Designing a small binder for the ascorbate-specific phosphotransferase enzyme IIA component

The binder covered a patch of this bacterial protein made of one helix and the loops beside it. The patch offered a largely hydrophobic centre, with charged side chains and exposed backbone around the rim. The binder, a helical miniprotein of 94 residues, lay across it mainly with its fourth and fifth helices.

Target sequence: MSLCDLINESNIVISTAENLSVDAALDITCSTLIEQGKVETRYLEAIKAKHKEIGAFYVLAPRIAMPHARPEEGVNEASLQVTVFKHGVDLESEDNGDVFFSVTLAAKDADNHIQTIVALSELFQNEQDIEAIIASESKREIQAILNKY

Starting binder: MDIEDIKKAIMEFFKEDGYSEEELEEILGDPDKMQEFMEELFKEQGMSEEALEILNAAFDVFKSKASDPETQLKNALILFLIIVILYKLFKRKR

This is the structural model for those sequences.
Amino acid sequence: MSLCDLINESNIVISTAENLSVDAALDITCSTLIEQGKVETRYLEAIKAKHKEIGAFYVLAPRIAMPHARPEEGVNEASLQVTVFKHGVDLESEDNGDVFFSVTLAAKDADNHIQTIVALSELFQNEQDIEAIIASESKREIQAILNKY
Amino acid sequence: MDIEDIKKAIMEFFKEDGYSEEELEEILGDPDKMQEFMEELFKEQGMSEEALEILNAAFDVFKSKASDPETQLKNALILFLIIVILYKLFKRKR
């Protein structure tokens, strides 16, 4: 599956909230997936629980996070959510600073997600597109960028 | 993303798996060693050869996108980071 198969405006969130706690930020990163029944609430709780155990394991680099938990922890359907935090959020990651761009990953099995992994890798290699996504005020514009992958 | 940030993130995923920092630094400094390591990890998990062929092709493509070794390494590291996340999600508990 490619990004354009998994992402449309209904699973893109642009948040203007400030001073979010870790738990509140994670709520937002899974919000459309829970609303659509793609994941159960326990998926979100699994991410929060693992954060309490080992820290911000889902922060991949400065500005960028990929929240995820295990498939058996509540994934109903393979899905992604893109979340932009316009003002950044401190997810308590050592040395990474605030997160502005998040892609929540809900995977059911490894074989069916390989092409999605490759597409995400291409996106994460393109700093210009990531910065354009962060600067955008339009879900339609964000989707158009993501459709390139 | 810079190379050291990506390496740090990958090392955190292997922190409790019994690999020394020296072993991981050697692997993560060489795209070919990363590719071999990925194959070993996924063969242990029983991943299909079809999935491995796709991942190997992706390594080849990402290396060929750039002519300079540092960018080639960076691209390989980004791919490997996301592959490691997938591996950890489906790793069988013992």

All structures and outcomes here came from a prediction model, and none was measured. Each trial made one or more replacements in the running best, which changed only when a variant outdid it.

The first trial was L55→T, and the variant was predicted to keep its affinity. In the binder's fourth helix, threonine touched the target's I114 as leucine had, suggesting that a smaller, more polar side chain sufficed. The starting design remained the running best.

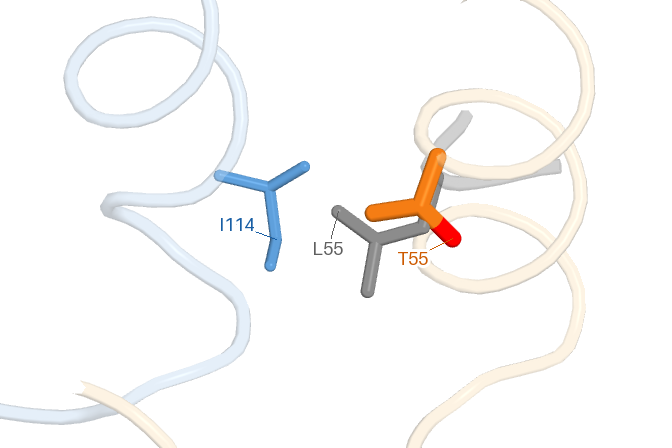
L55→T beside the target's I114, with the old side chain gray, the new one orange and target residues blue. Here and below, any dashes link polar atoms that lie close in one sampled model; the text goes by what most predictions agree on, which may be fewer bonds.

Next came M47→F, and neither the variant nor the running best emerged as the better predicted binder. The loop methionine had reached the target's A110 and I114, while the ring reached only A110. The binder's A51 moved against I114, perhaps compensating. Methionine stayed.

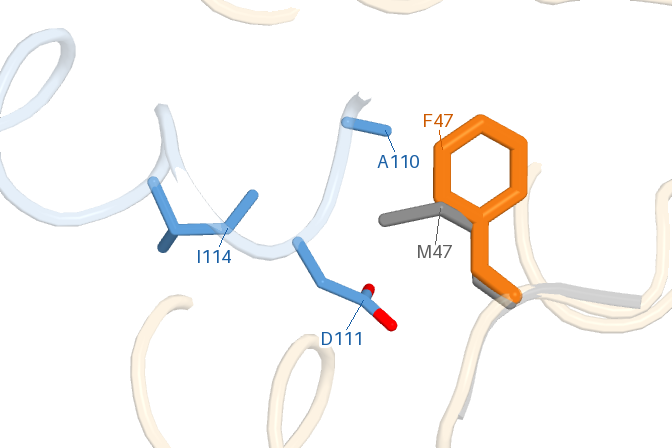
M47→F with the target's A110, D111 and I114.

With K74→R, the binder's predicted hold became tighter. Both side chains formed a salt bridge from the fifth helix to the target's E127, but arginine's broad, flat charged group may have suited the carboxylate better. Elsewhere, the binder's M1 met the target's F124, and its F13 met the target's H68. This variant became the running best.

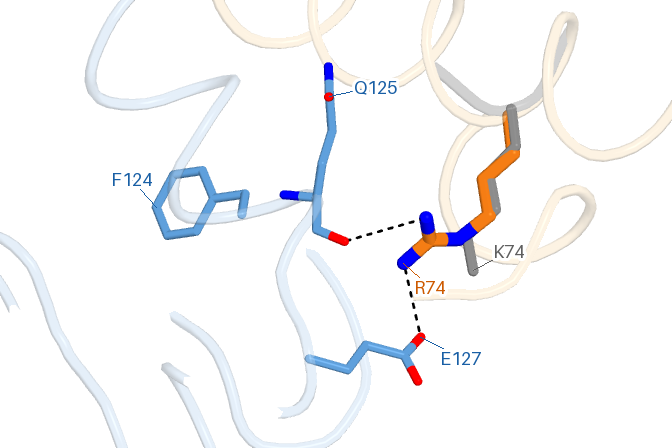
K74→R with the target's F124, Q125 and E127.

The F90→Q variant was modelled to engage the target less strongly than the running best did. At the end of the fifth helix, phenylalanine had nestled against the target's P71 and its A107 to A110 stretch. Glutamine kept only P71, and the binder's K88 and K91 lost their backbone hydrogen bonds to the target's R70. The ring probably steadied this whole end, and it was retained.

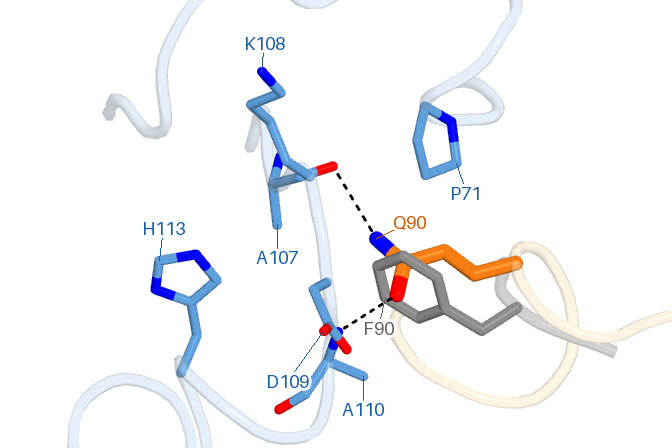
F90→Q with the target's P71, A107 to A110 and H113.

Combining D5→Y, S48→G and A51→R brought a large predicted loss of affinity. In the first helix, tyrosine extended aspartate's contact with the target's P62 to L60, A61 and N96. Glycine gave up serine's hydrogen bond to the target's D111, while arginine added D111 to alanine's contact with I114. The binder's I78 also left the target's F124. No single culprit could be identified, and all were discarded.

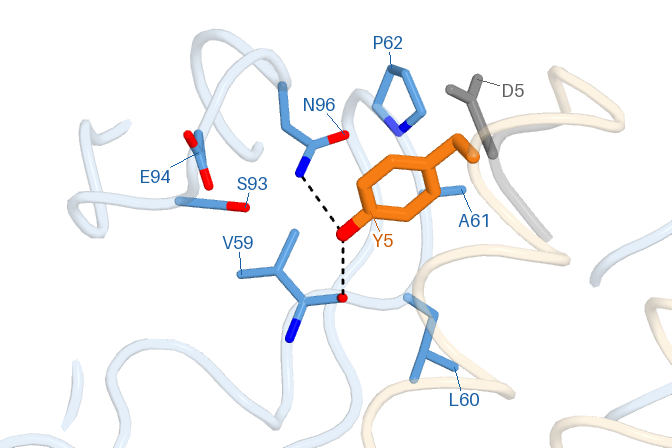
D5→Y with the target's V59 to P62, S93, E94 and N96.

Between the running best and a variant carrying M1→L, M47→Y and L89→S, the prediction favored the running best by far. Leucine preserved the contacts of the binder's first residue, but tyrosine lost the target's I114. In the fifth helix, serine only grazed the target's H68 and A69, where leucine had rested. Thinner hydrophobic packing was a plausible cause, though the replacements were not separated.

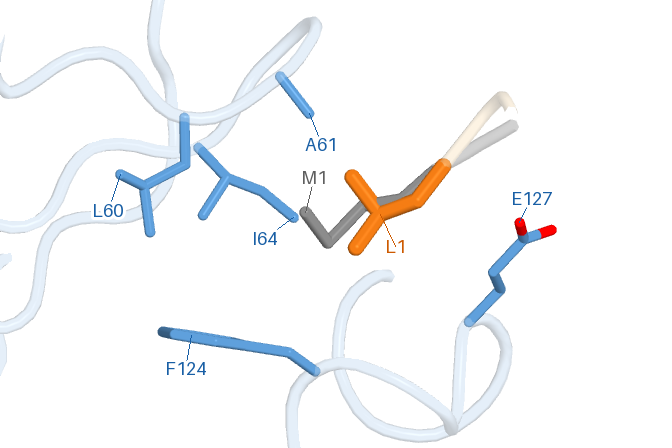
M1→L with the target's L60, A61, I64, F124 and E127.

R74→D left the predicted hold far looser. Arginine had paired with the target's E127, and with aspartate the model could not settle on a reliable placement for the binder. Putting a negative charge near that glutamate probably turned attraction into repulsion. Arginine stayed.

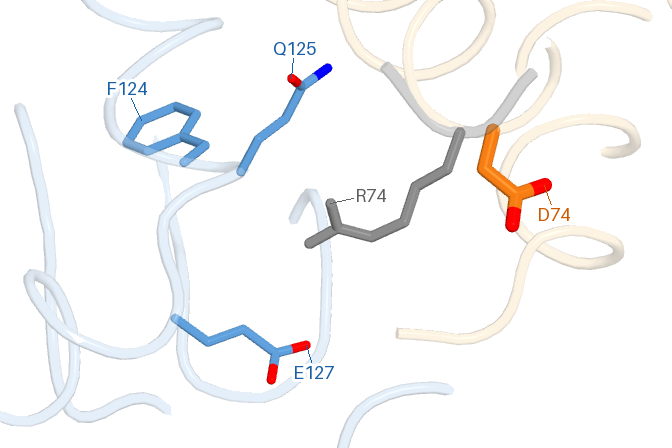
R74→D with the target's F124, Q125 and E127.

A variant with F62→H, I82→Y and F90→W was expected to engage the target much less strongly than the running best. In the fourth helix, histidine hydrogen-bonded to the target's Q125 but lost S121. Midway along the fifth, tyrosine traded the target's I117 for L60, and tryptophan kept only A110 from phenylalanine's niche. The binder's M1 also lost much of its footing. The bigger side chains may have fitted poorly, but the blame could not be assigned, and none was kept.

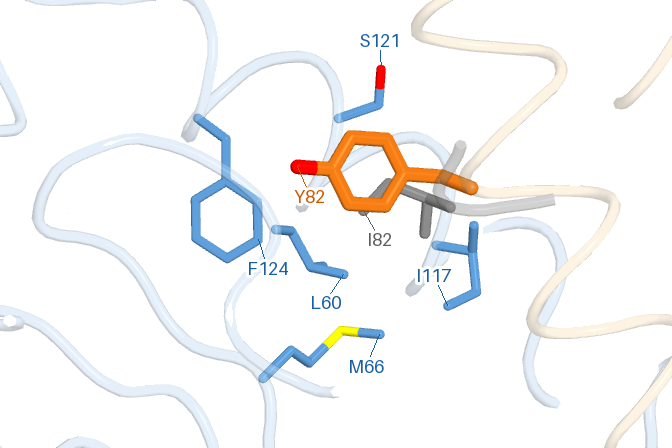
I82→Y with the target's L60, M66, I117, S121 and F124.

The L86→I variant kept about the same computed affinity. This fifth-helix position still touched the target's A110 and now reached I117, while the binder's S48 lost its hydrogen bond to the target's D111. Gains and losses may have cancelled, and the running best stood.

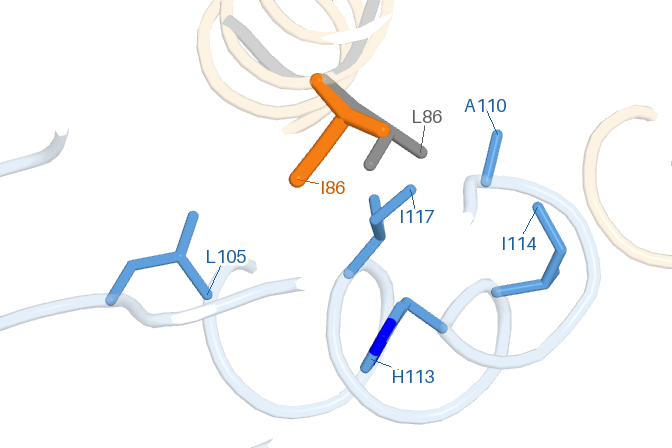
L86→I with the target's L105, A110, H113, I114 and I117.

For S48→D, the prediction preferred neither variant nor running best. The loop serine had hydrogen-bonded to the target's D111. Aspartate brought a like charge close to that residue but made a backbone hydrogen bond with it, which may have offset the repulsion. Serine stayed.

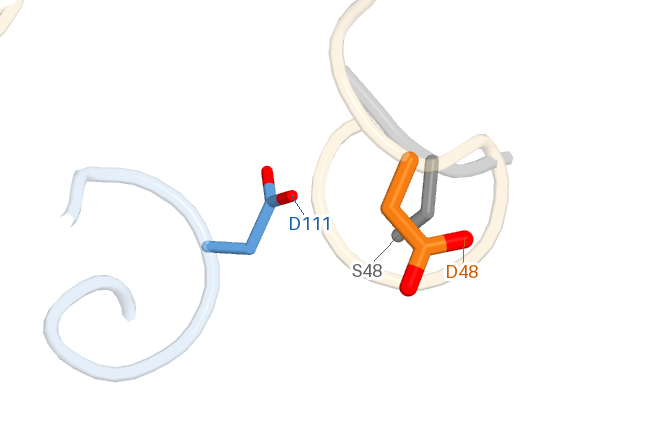
S48→D with the target's D111.

Together, M47→L, L86→H and L89→I tightened the predicted hold. L47 kept the target's A110 and I114 and added D111. H86, where leucine had touched only A110, hydrogen-bonded to that residue's backbone and reached I114 and I117. I89 kept the target's H68, exchanged A69 for P71 and L105, and made a backbone hydrogen bond to R70. A closer fit seemed the likely reason, although no replacement could be credited alone. All three entered the running best.

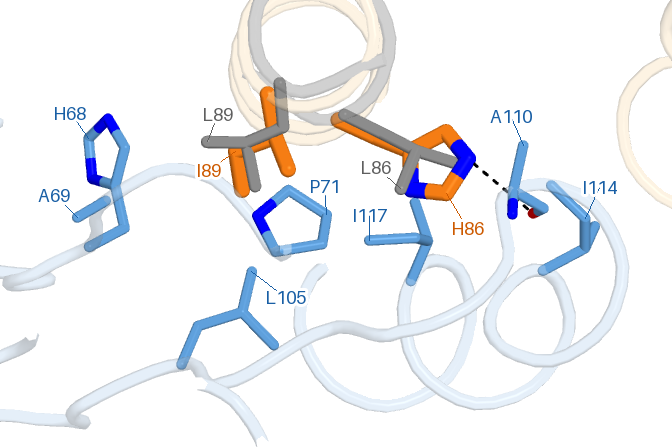
L89→I and L86→H with the target's H68, A69, P71, L105, A110, I114 and I117.

The H86→Y variant was modelled to engage the target about as strongly as the running best. Tyrosine kept histidine's contacts, hydrogen-bonded to the backbone of the target's D109 too, and touched H113. Meanwhile the binder's K88 and K93 let go of the target's R70, possibly erasing any benefit. Histidine remained.

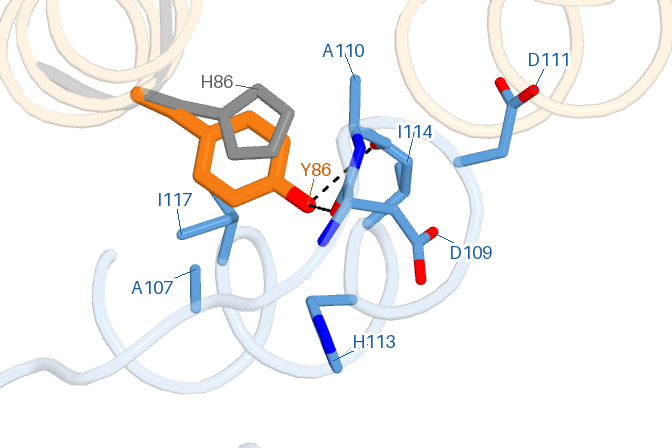
H86→Y with the target's A107, D109 to D111, H113, I114 and I117.

The R74→A variant lost much of its predicted affinity. Alanine could not form the salt bridge to the target's E127, and the binder's position became uncertain. Since alanine carries no charge, losing arginine's interactions appeared to be enough even without repulsion. The running best was unchanged.

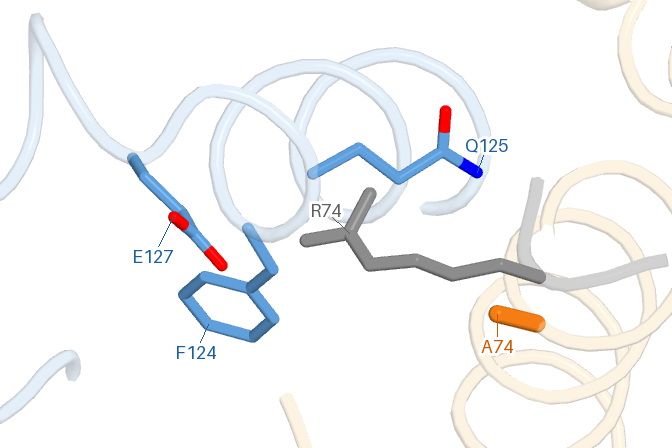
R74→A with the target's F124, Q125 and E127.

Against a variant with M1→L, A9→W and R74→H, the running best was much the better predicted binder. M1 had lain against the target's A61, I64 and F124, and first-helix A9 against its L60, but the variant gave no dependable arrangement to compare. Histidine, short and mostly neutral, probably could not replace the salt bridge to the target's E127, though the other replacements may have contributed. All were dropped.

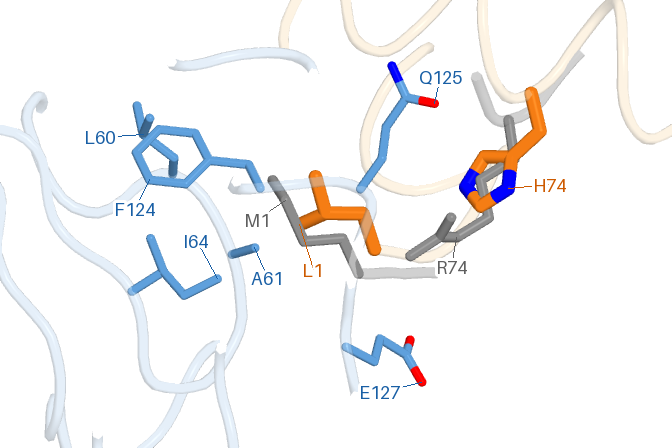
M1→L and R74→H with the target's L60, A61, I64, F124, Q125 and E127.

I82→L made the computed hold tighter. Leucine kept isoleucine's contacts with the target's M66, I117, S121 and F124 and also reached L120, while the binder's F62 slipped off S121. Branching one carbon farther from the backbone may have suited this hydrophobic hollow, and leucine generally favors helices too. The variant became the running best.

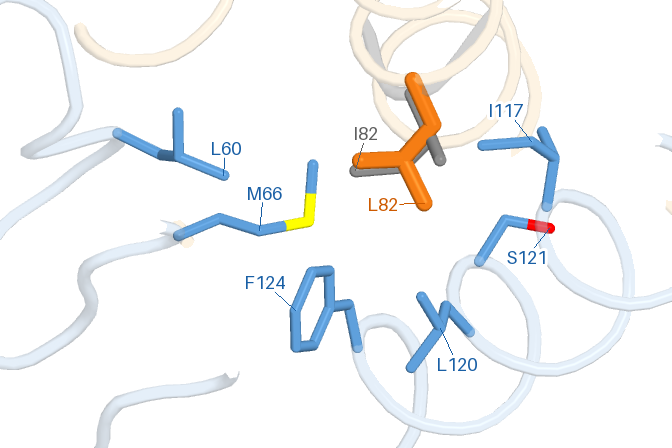
I82→L with the target's L60, M66, I117, L120, S121 and F124.

The A58→S variant was predicted to engage the target about as strongly as the running best. Both small side chains sat against the target's V118 from the fourth helix, and the hydroxyl found no hydrogen-bond partner on the target. Alanine stayed.

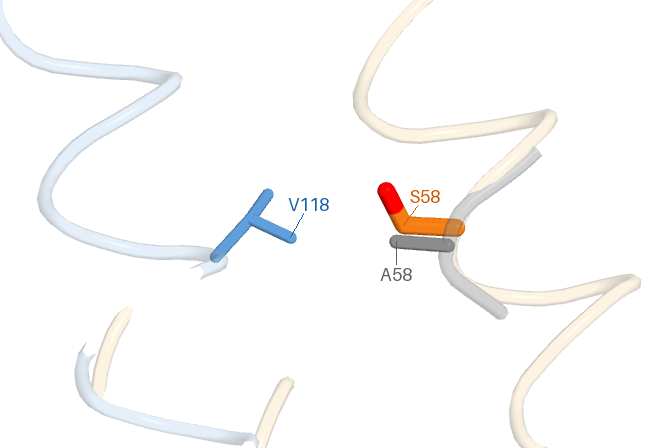
A58→S with the target's V118.

The E70→D variant also kept its predicted affinity. Neither acid made lasting contact with the target from this spot in the fifth helix, which probably explained the indifference. It was not adopted.

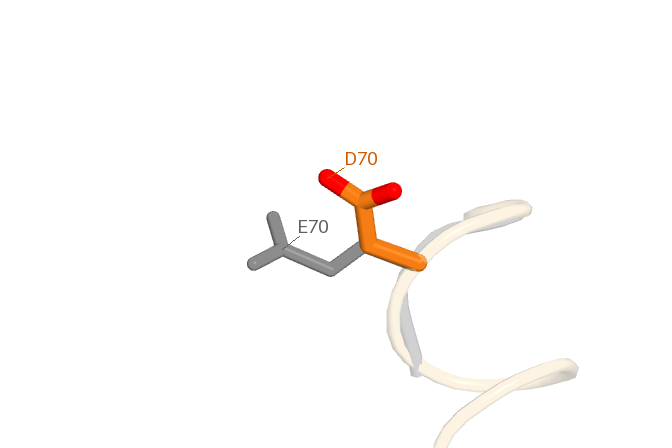
E70→D, with no target residue near enough to be drawn.

The best design overall carried M47→L, K74→R, I82→L, L86→H and L89→I. It was predicted to bind far better than the start, with a confidently modelled interface.

Final binder: MDIEDIKKAIMEFFKEDGYSEEELEEILGDPDKMQEFMEELFKEQGLSEEALEILNAAFDVFKSKASDPETQLRNALILFLLIVIHYKIFKRKR

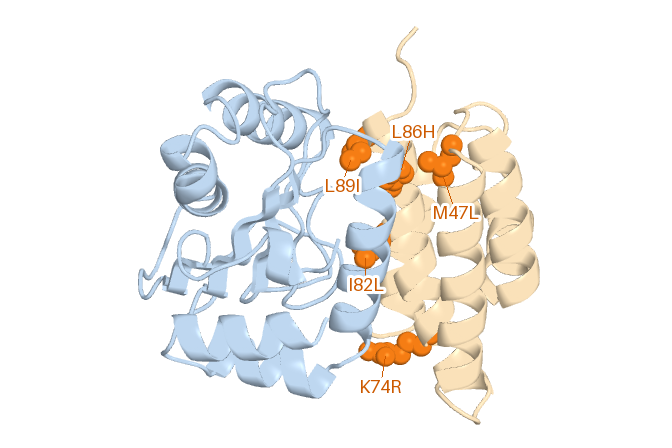
The final complex, with the target pale blue, the binder pale orange and side chains that differ from the start as orange spheres.

The predictions favored a binder whose fifth helix carried the interface. They called for a long, positive side chain at binder position 74, preferably arginine, facing the target's E127. In the hydrophobic centre they favored leucine at 82, flanked by I78 and I85, over the target's M66, I117, L120 and F124. At the far end they favored phenylalanine at 90, between the target's P71 and A107 to A110. Aliphatic side chains at 47 and 89 did well as a set with a hydrogen-bonding ring at 86, where histidine and tyrosine served about equally. Binder positions 48, 55, 58 and 70 tolerated the modest changes tried alone. The predictions argued against removing or reversing the charge at 74 and against glutamine at 90. Less certainly, since these appeared only in combinations, they also argued against tyrosine at 82, serine at 89 and tryptophan at 90.